# Mutations in a minibinder against Si:ch1073-126c3.2

The target was Si:ch1073-126c3.2, from Cypriniformes.

Target sequence: MESATIGRKWKQLLLFAFLSTLTHGQSHSSCLPADFSFDQLDKQLQNIKNCLETVSDNWTSYQHGNILNQLQALTDIIQRQDNKAFQKLLPENCPAPAVPENGGLLCLSVKDKIYCKPMCNAGYDFNFLRRSRLFEECSTATKHTWTTQYIGGNRLAICNKSHIAVSGAPSAYFPQGEDCHITKSNEQLTQNITNIFKSELAKVETTESESTKLLCGNINN

Starting binder sequence: MTEDEKKYVAFIRKLDEDVEKVKNKKQVAGLMIDIVKFAAEYPQFKDRLSGYYENLLEIYKQL

Folding the sequences together gives this model.
């Protein structure tokens, strides 16, 4: 009789703990706890990343597929938010520029103009001469077209595989180990290239009120 | 870098400087000829040089 009563209280304690967990996870008014910060999310993702290779080795194909699908959905959400942020920089009627694969675009919006500086990852070089041509413009003055030296209308640059980087200015290459995606995820690295671009742009533009954005292209080996 | 690659780098740097100074179609055509001559001597760079040639052709058309 005491054993049955103790067993029921233990089950009720476990059920209470389980229900408390479910209640927190089922809130419609908050997707995350009110005190869940970006820093907490970043830390947890880093911890998961450090362990994932080992723990996932024993997963079934279904479990791999389930996680891949969820990661893709999360990636799509963040990418859409990043694209929205860039769209705010575009002057009305300026087309979005094509971001070069194996590189990126460092863009700066000032007044009713947008300037984009093409950059190539280490191990890539520009398909055409850009040593003196640091950036392109779209504005009313350019009739809402990009000032590109033509390769596809809104395609500002092409990064081709090359062990020689000679076609662009020295500042137009991401250093080895600091490709566009790594740079974008690192505030100091992004700020460094942004400061260089602002210095380069100061020769032709007043930089009093500007917004910047780094766009990264796909890496396709 | 190989000796040929050093010559390629020097050629491209000089070419970029000269493109900044062009004022007319004749000067651009001269640079395009320089590319053809370099590609004939160093055919291993021909694919890279064709991109620069097409870029100069576009500049030629705009002048």
């Amino acid at each position: 009789m005491e054993s049955a009563t103790i067993g029921r209280k233990w089950k009720q304690l476990l059920l209470f703990a389980f229900l408390s967990t479910l209640t927190h996870g089922q809130s419609h008014s908050s997707c995350l706890p009110a005190d869940f910060s970006f820093d907490q999310l970043d830390k947890q993702l880093q911890n998961i990343k450090n362990c994932l290779e080992t723990v996932s080795d024993n997963w079934t194909s279904y479990q791999h597929g389930n996680i891949l699908n969820q990661l893709q959905a999360l990636t799509d959400i963040i990418q859409r938010q990043d694209n929205k942020a860039f769209q705010k920089l575009l002057p009305e009627n300026c087309p979005a520029p094509a971001v070069p694969e194996n590189g990126g675009l460092l863009c700066l919006s000032v007044k009713d103009k947008i300037y984009c500086k093409p950059m190539c990852n280490a191990g890539y070089d520009f398909n055409f001469l850009r040593r003196s041509r640091l950036f392109e413009e779209c504005s009313t003055a350019t009739k809402h077209t990009w000032t590109t030296q033509y390769i596809g209308g809104n395609r500002l640059a092409i990064c081709n595989k090359s062990h020689i980087a000679v076609s662009g200015a020295p500042s137009a290459y991401f250093p080895q180990g600091e490709d566009c995606h790594i740079t974008k995820s690192n505030e100091q690295l992004t700020q460094n290239i942004t400061n260089i671009f602002k210095s380069e742009l100061a020769k032709v533009e007043t930089t009093e009120s500007e917004s910047t954005k780094l766009l990264c292209g796909n890496i396709n080996n | 870098m190989t000796e040929d690659e050093k010559k390629y780098v020097a050629f491209i740097r000089k070419l970029d400087e000269d493109v900044e100074k062009v004022k007319n179609k004749k000067q651009v055509a001269g640079l395009m000829i320089d590319i053809v001559k370099f590609a004939a001597e160093y055919p291993q760079f021909k694919d890279r040089l064709s991109g620069y040639y097409e870029n100069l052709l576009e500049i030629y058309k705009q002048l």

All structures and effects reported here were computed by structure prediction rather than measured.

## Arg13→His

The Arg13→His mutation, in the binder's first helix, was predicted to enhance binding greatly. Arginine had rested against target Arg131, placing positive charges close together. Histidine, shorter and mostly neutral, kept the packing and hydrogen-bonded to Arg131, so relief of repulsion was a likely cause.

Elsewhere, binder Asn55 gained a hydrogen bond to the backbone of target Leu129, while binder Glu20 lost its bond to target Ser132. This mutant became the working design.

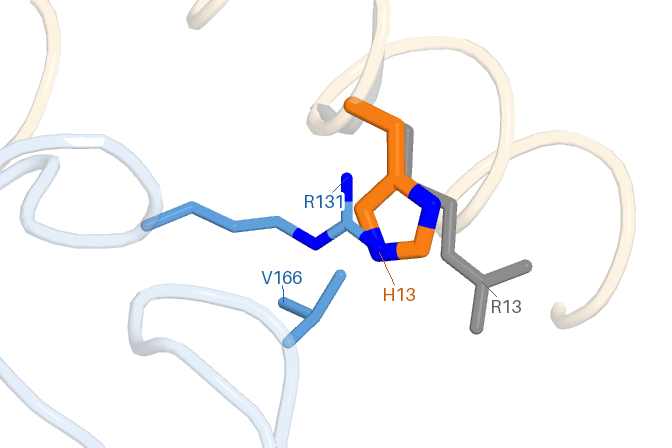
Arg13→His, with the old side chain in gray, the new one in orange, and target Arg131 and Val166 in blue. Throughout, dashed lines are the polar contacts of just the one model drawn; the text follows the consensus of the predictions, so the two can differ.

## Asp16→Tyr and Asn55→Trp

With Asp16→Tyr in the first helix and Asn55→Trp in the third, the binder was expected to bind far less readily. Asp16 had hydrogen-bonded to the target backbone at Arg131 and Ser132, and Asn55 to that at Leu129. Bulky rings may have been unable to fit these close polar contacts, but the mutant could not be placed reliably on the target, and neither mutation could be blamed separately. Both were dropped.

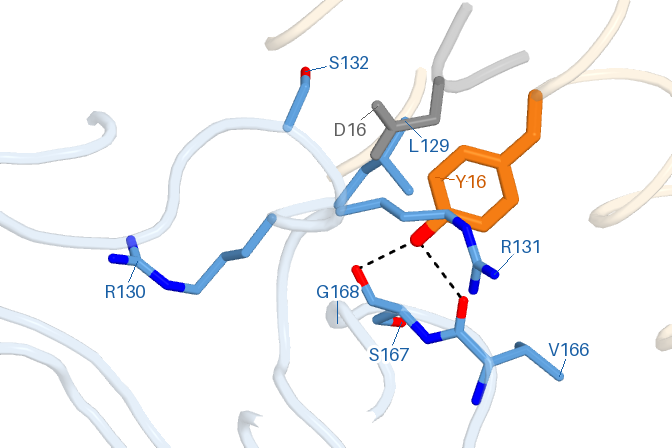
Asp16→Tyr beside target Leu129, Arg131 and Ser132.

## Leu15→Tyr and Arg48→Asp

When Leu15→Tyr and Arg48→Asp were assessed together, modelled binding was far weaker than that of the working design. Binder Leu15 had lain against target Leu129, and Arg48, in the third helix, against target Ile164. Tyrosine might have crowded a hydrophobic contact, and aspartate might have been repelled by nearby target Asp125. No dependable arrangement of the complex emerged to test either idea, and the pair was set aside.

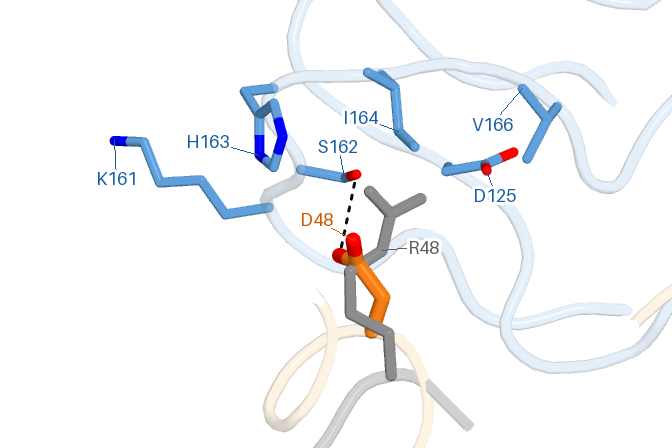
Arg48→Asp near target Asp125, His163 and Ile164.

## Asp16→Thr and Tyr52→Gln

Introducing Asp16→Thr and Tyr52→Gln lowered the predicted affinity. Threonine still touched target Arg131 but lacked aspartate's hydrogen bonds to the Arg131 and Ser132 backbone and the Ser132 side chain. In the third helix, glutamine preserved tyrosine's contact with target Leu129 and its bond to Ser167, but no longer met Phe128. Binder Asn55 also lost its backbone bond. Either mutation could have caused the decline, and neither was kept.

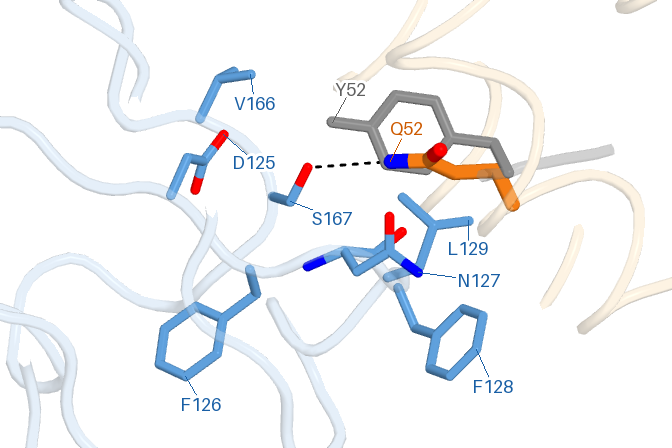
Tyr52→Gln among target Phe128, Leu129 and Ser167.

## Asn55→Gln

Next to the working design, the Asn55→Gln mutant was predicted to bind better. Asparagine had touched target Phe128 and hydrogen-bonded to the Leu129 backbone. Glutamine did both and also packed against target Leu129 and Tyr150. Its extra methylene apparently let it cover more hydrophobic surface without giving up the amide's bond. The mutation joined His13 in the working design.

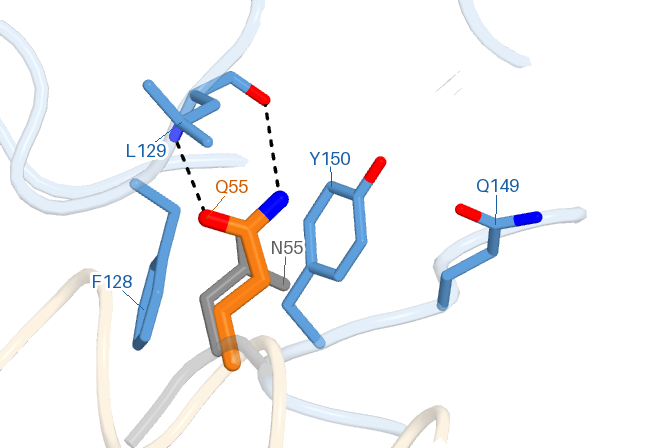
Asn55→Gln with target Phe128, Leu129 and Tyr150.

## Gly51→Asp

For Gly51→Asp, the prediction was essentially no effect on binding. This third-helix glycine had only grazed target Asn127 and Phe128, and aspartate brushed the same residues along with Asn160. The position seemed to have room for a charged side chain but to offer it no close partner. Glycine was retained.

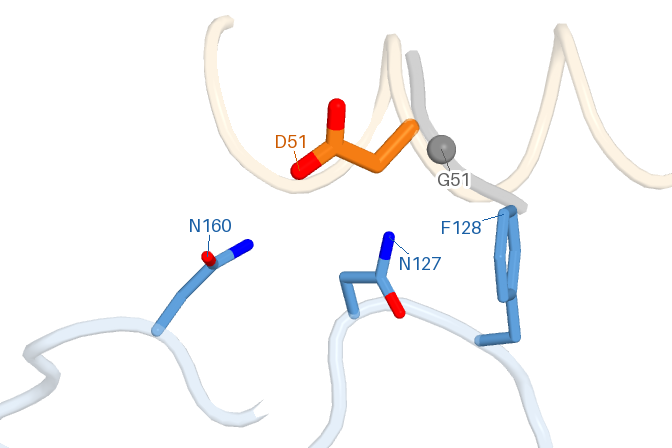
Gly51→Asp near target Asn127, Phe128 and Asn160.

## Ile12→Val and Glu58→Asn

Carrying Ile12→Val and Glu58→Asn, the binder was expected to bind more readily. In the first helix, valine kept isoleucine's hydrophobic contact with target Val166. In the third, glutamate had skimmed target Tyr150, and the neutral asparagine skimmed Tyr150 and Ile151. Binder Arg48 meanwhile gained a hydrogen bond to target His163. These small shifts did not clearly explain the gain or show which mutation produced it. Both entered the working design.

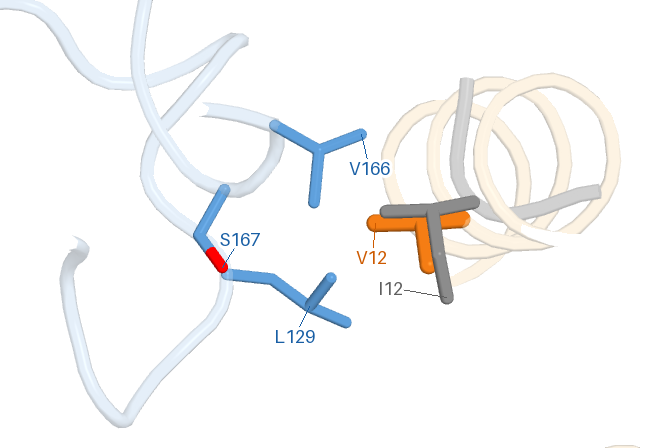
Ile12→Val beside target Leu129, Val166 and Ser167.

## Glu5→Asp

The Glu5→Asp mutant was computed to bind about as strongly as the working design. Near the start of the first helix, either acid hydrogen-bonded to target His163 and rested against Ile164, suggesting that the site accepted both lengths. An added bond from binder Arg48 to target Ser162 brought no evident benefit, and Glu5 stayed.

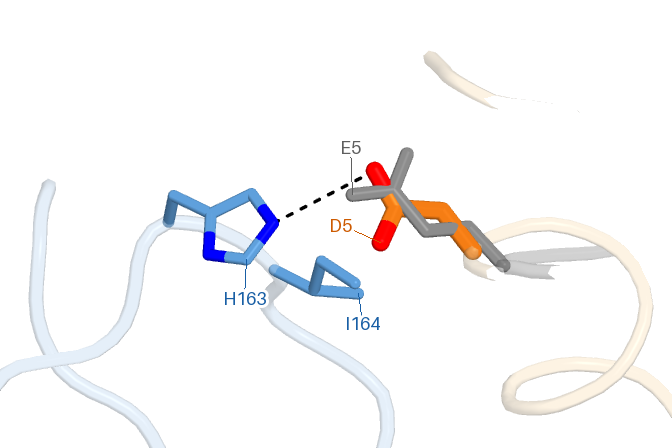
Glu5→Asp with target His163 and Ile164.

## Arg48→Lys and Gly51→Asp

Introducing Arg48→Lys with Gly51→Asp left the predicted affinity about where it was. Lysine exchanged arginine's hydrogen bond to target His163 for a salt bridge with Asp125 and contact with Asn127. Binder Asp51 settled against target Asn127 and Phe128, while binder Tyr52 lost touch with Asn127. The gains and losses may have cancelled, and the pair was not adopted.

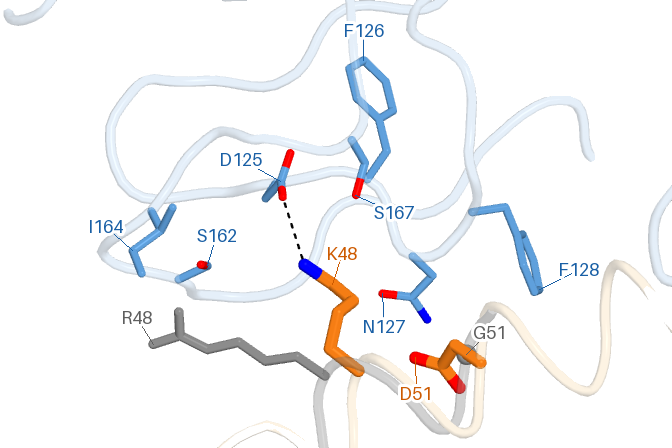
Arg48→Lys and Gly51→Asp near target Asp125, Asn127 and Phe128.

## Arg48→Lys

Compared with the working design, the mutant bearing Arg48→Lys alone was predicted to bind about equally well. Lysine again paired with target Asp125 in place of His163, and binder Tyr52 again left target Asn127, so neither shift required Asp51 in the binder. Surface salt bridges often yield little because both charges must shed water, which may have applied here. Arginine remained.

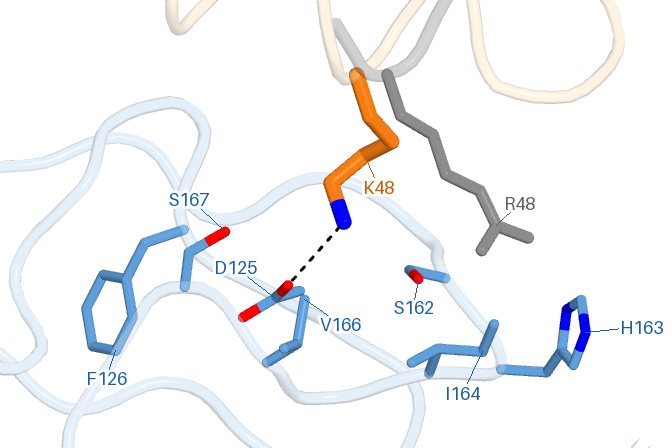
Arg48→Lys with target Asp125 and His163.

## Glu17→Asp

The prediction for Glu17→Asp was that binding would hardly change. This first-helix glutamate had made no persistent contact with the target, and aspartate only brushed target Ser132. Elsewhere, binder Arg48 traded target His163 for a salt bridge with Asp125, and binder Ile59 met target Gln149. Position 17 appeared peripheral, and the mutation was not carried forward.

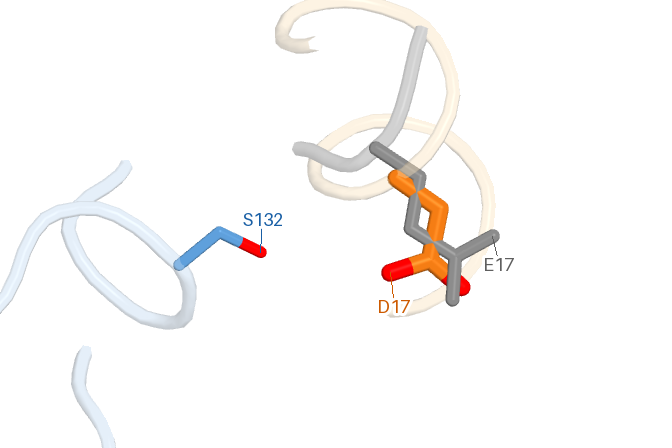
Glu17→Asp near target Ser132.

## Arg48→Tyr

With Arg48→Tyr, the binder was expected to bind much as before. Tyrosine gave up the hydrogen bond to target His163 and made only glancing contact with Lys161, Ser162 and His163. Binder His13 gained contact with target Val166, and binder Tyr52 lost its bond to target Ser167. Neither lost bond therefore seemed essential. The working design was unchanged.

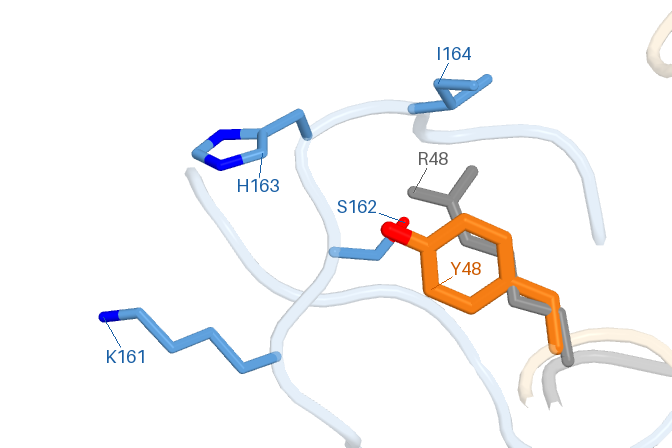
Arg48→Tyr beside target Lys161, Ser162 and His163.

## Arg48→Tyr and Tyr52→Glu

Assessed in combination, Arg48→Tyr and Tyr52→Glu gave far weaker modelled binding than the working design. Binder Tyr48 again made only light contact, and its neutrality alone pointed to position 52. There, tyrosine had spread across target Asn127, Phe128, Leu129 and Ser167.

Glutamate kept the Leu129 contact and the Ser167 bond, and its backbone bonded to that of Asn127, but the remaining packing disappeared. Hydrogen bonds apparently could not compensate for replacing an aromatic ring with a charge beside hydrophobic residues. The pair was discarded.

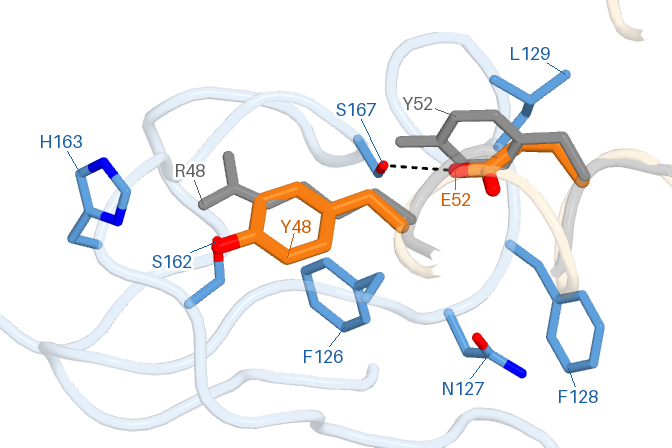
Tyr52→Glu and Arg48→Tyr with target Asn127, Phe128, Leu129, His163 and Ser167.

## Gln55→Ser

Introducing Gln55→Ser reduced the predicted affinity. Serine still touched target Phe128 but lost glutamine's packing with Leu129 and Tyr150 and its bond to the Leu129 backbone. Binder Arg48 also released target His163. Although polar, serine was probably too short to span the site, and glutamine was kept.

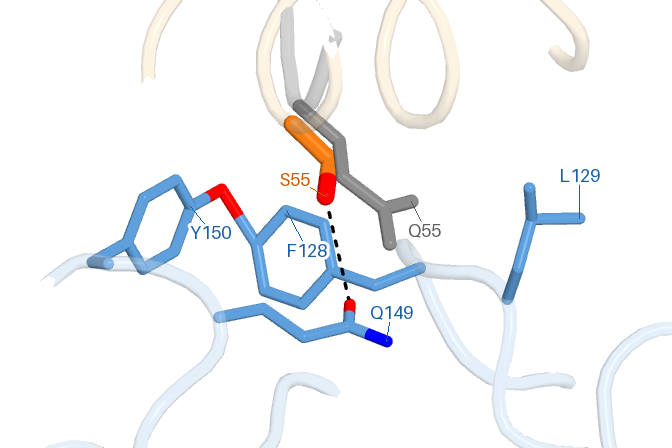
Gln55→Ser near target Phe128, Leu129 and Tyr150.

## Gln55→Trp

Beside the working design, the Gln55→Trp mutant was predicted to bind far worse. Tryptophan lay against target Phe128 and Leu129 but lost Tyr150, and it bonded to the backbone of Gln149 instead of Leu129. Binder Gln62 picked up contact with target Tyr150, while binder Asp16 lost its bonds to the target backbone at Arg131 and Ser132. The large ring may have shifted the binder enough to disturb the first helix's contacts. Glutamine again stayed.

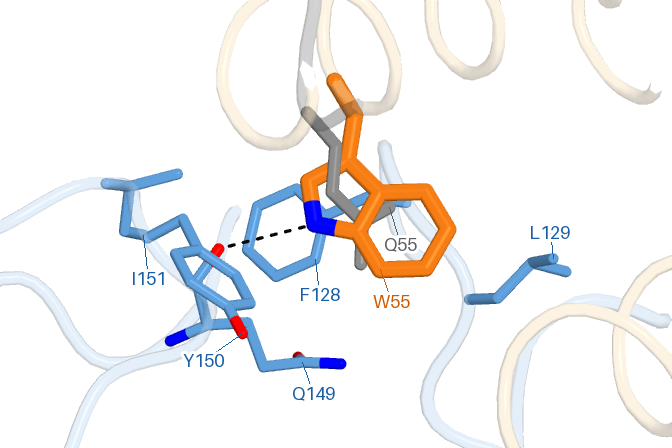
Gln55→Trp among target Phe128, Leu129, Gln149 and Tyr150.

## Arg48→Asn and Gln55→Arg

Together, Arg48→Asn and Gln55→Arg were predicted to reduce binding sharply. Arg48 had bonded to target His163, and Gln55 had fitted against target Phe128, Leu129 and Tyr150. The mutant's placement was too uncertain to reveal new contacts. Given the earlier tolerance at position 48, a long, charged residue at 55 was the likelier cause, though neither mutation was tested alone. Neither was retained.

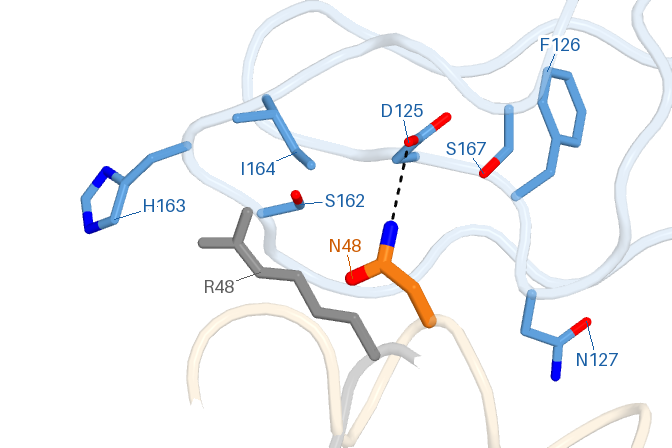
Arg48→Asn near target Asp125, Ser162 and His163.

## The final design and the target's preferences

The best design carried Ile12→Val, Arg13→His, Asn55→Gln and Glu58→Asn. It was predicted to bind far better than the starting binder, through a confidently modelled interface.

Final binder sequence: MTEDEKKYVAFVHKLDEDVEKVKNKKQVAGLMIDIVKFAAEYPQFKDRLSGYYEQLLNIYKQL

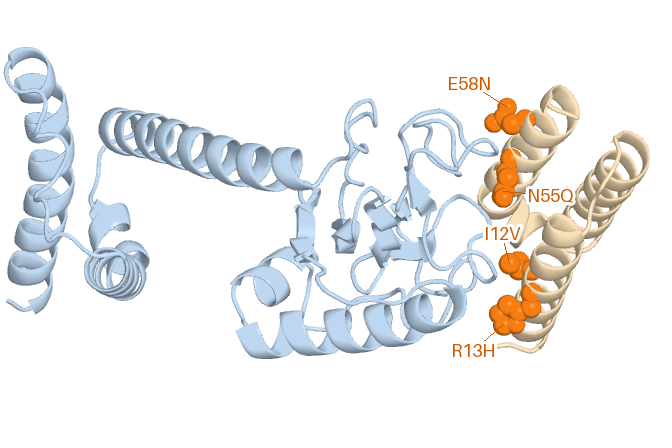
The final complex, with the target in pale blue, the binder in pale orange and the mutated side chains as orange spheres.

The predictions favored a binder whose first and third helices lay against the target's loops. On the first helix, Tyr8, Val9 and Val12 covered the hydrophobic patch at target Ile164 and Val166, while Leu15 and Val19 met target Leu129. Histidine was preferred to arginine at binder position 13, opposite target Arg131. Binder Asp16 supplied a compact hydrogen-bond acceptor for the neighboring backbone, although it was only ever replaced alongside another mutation.

On the third helix, the predictions favored aromatic Tyr52 against target Phe128 and Leu129, and glutamine at 55, long enough to combine packing with a backbone bond. Binder Val12 and Asn58 were supported only as a pair, and positions 5, 17, 48 and 51 tolerated the single mutations tried. The features to avoid appeared to be a positive charge facing target Arg131, loss of the ring at binder position 52, a very short or bulky residue at 55, and changes that broke binder Asp16's bonds to the target backbone.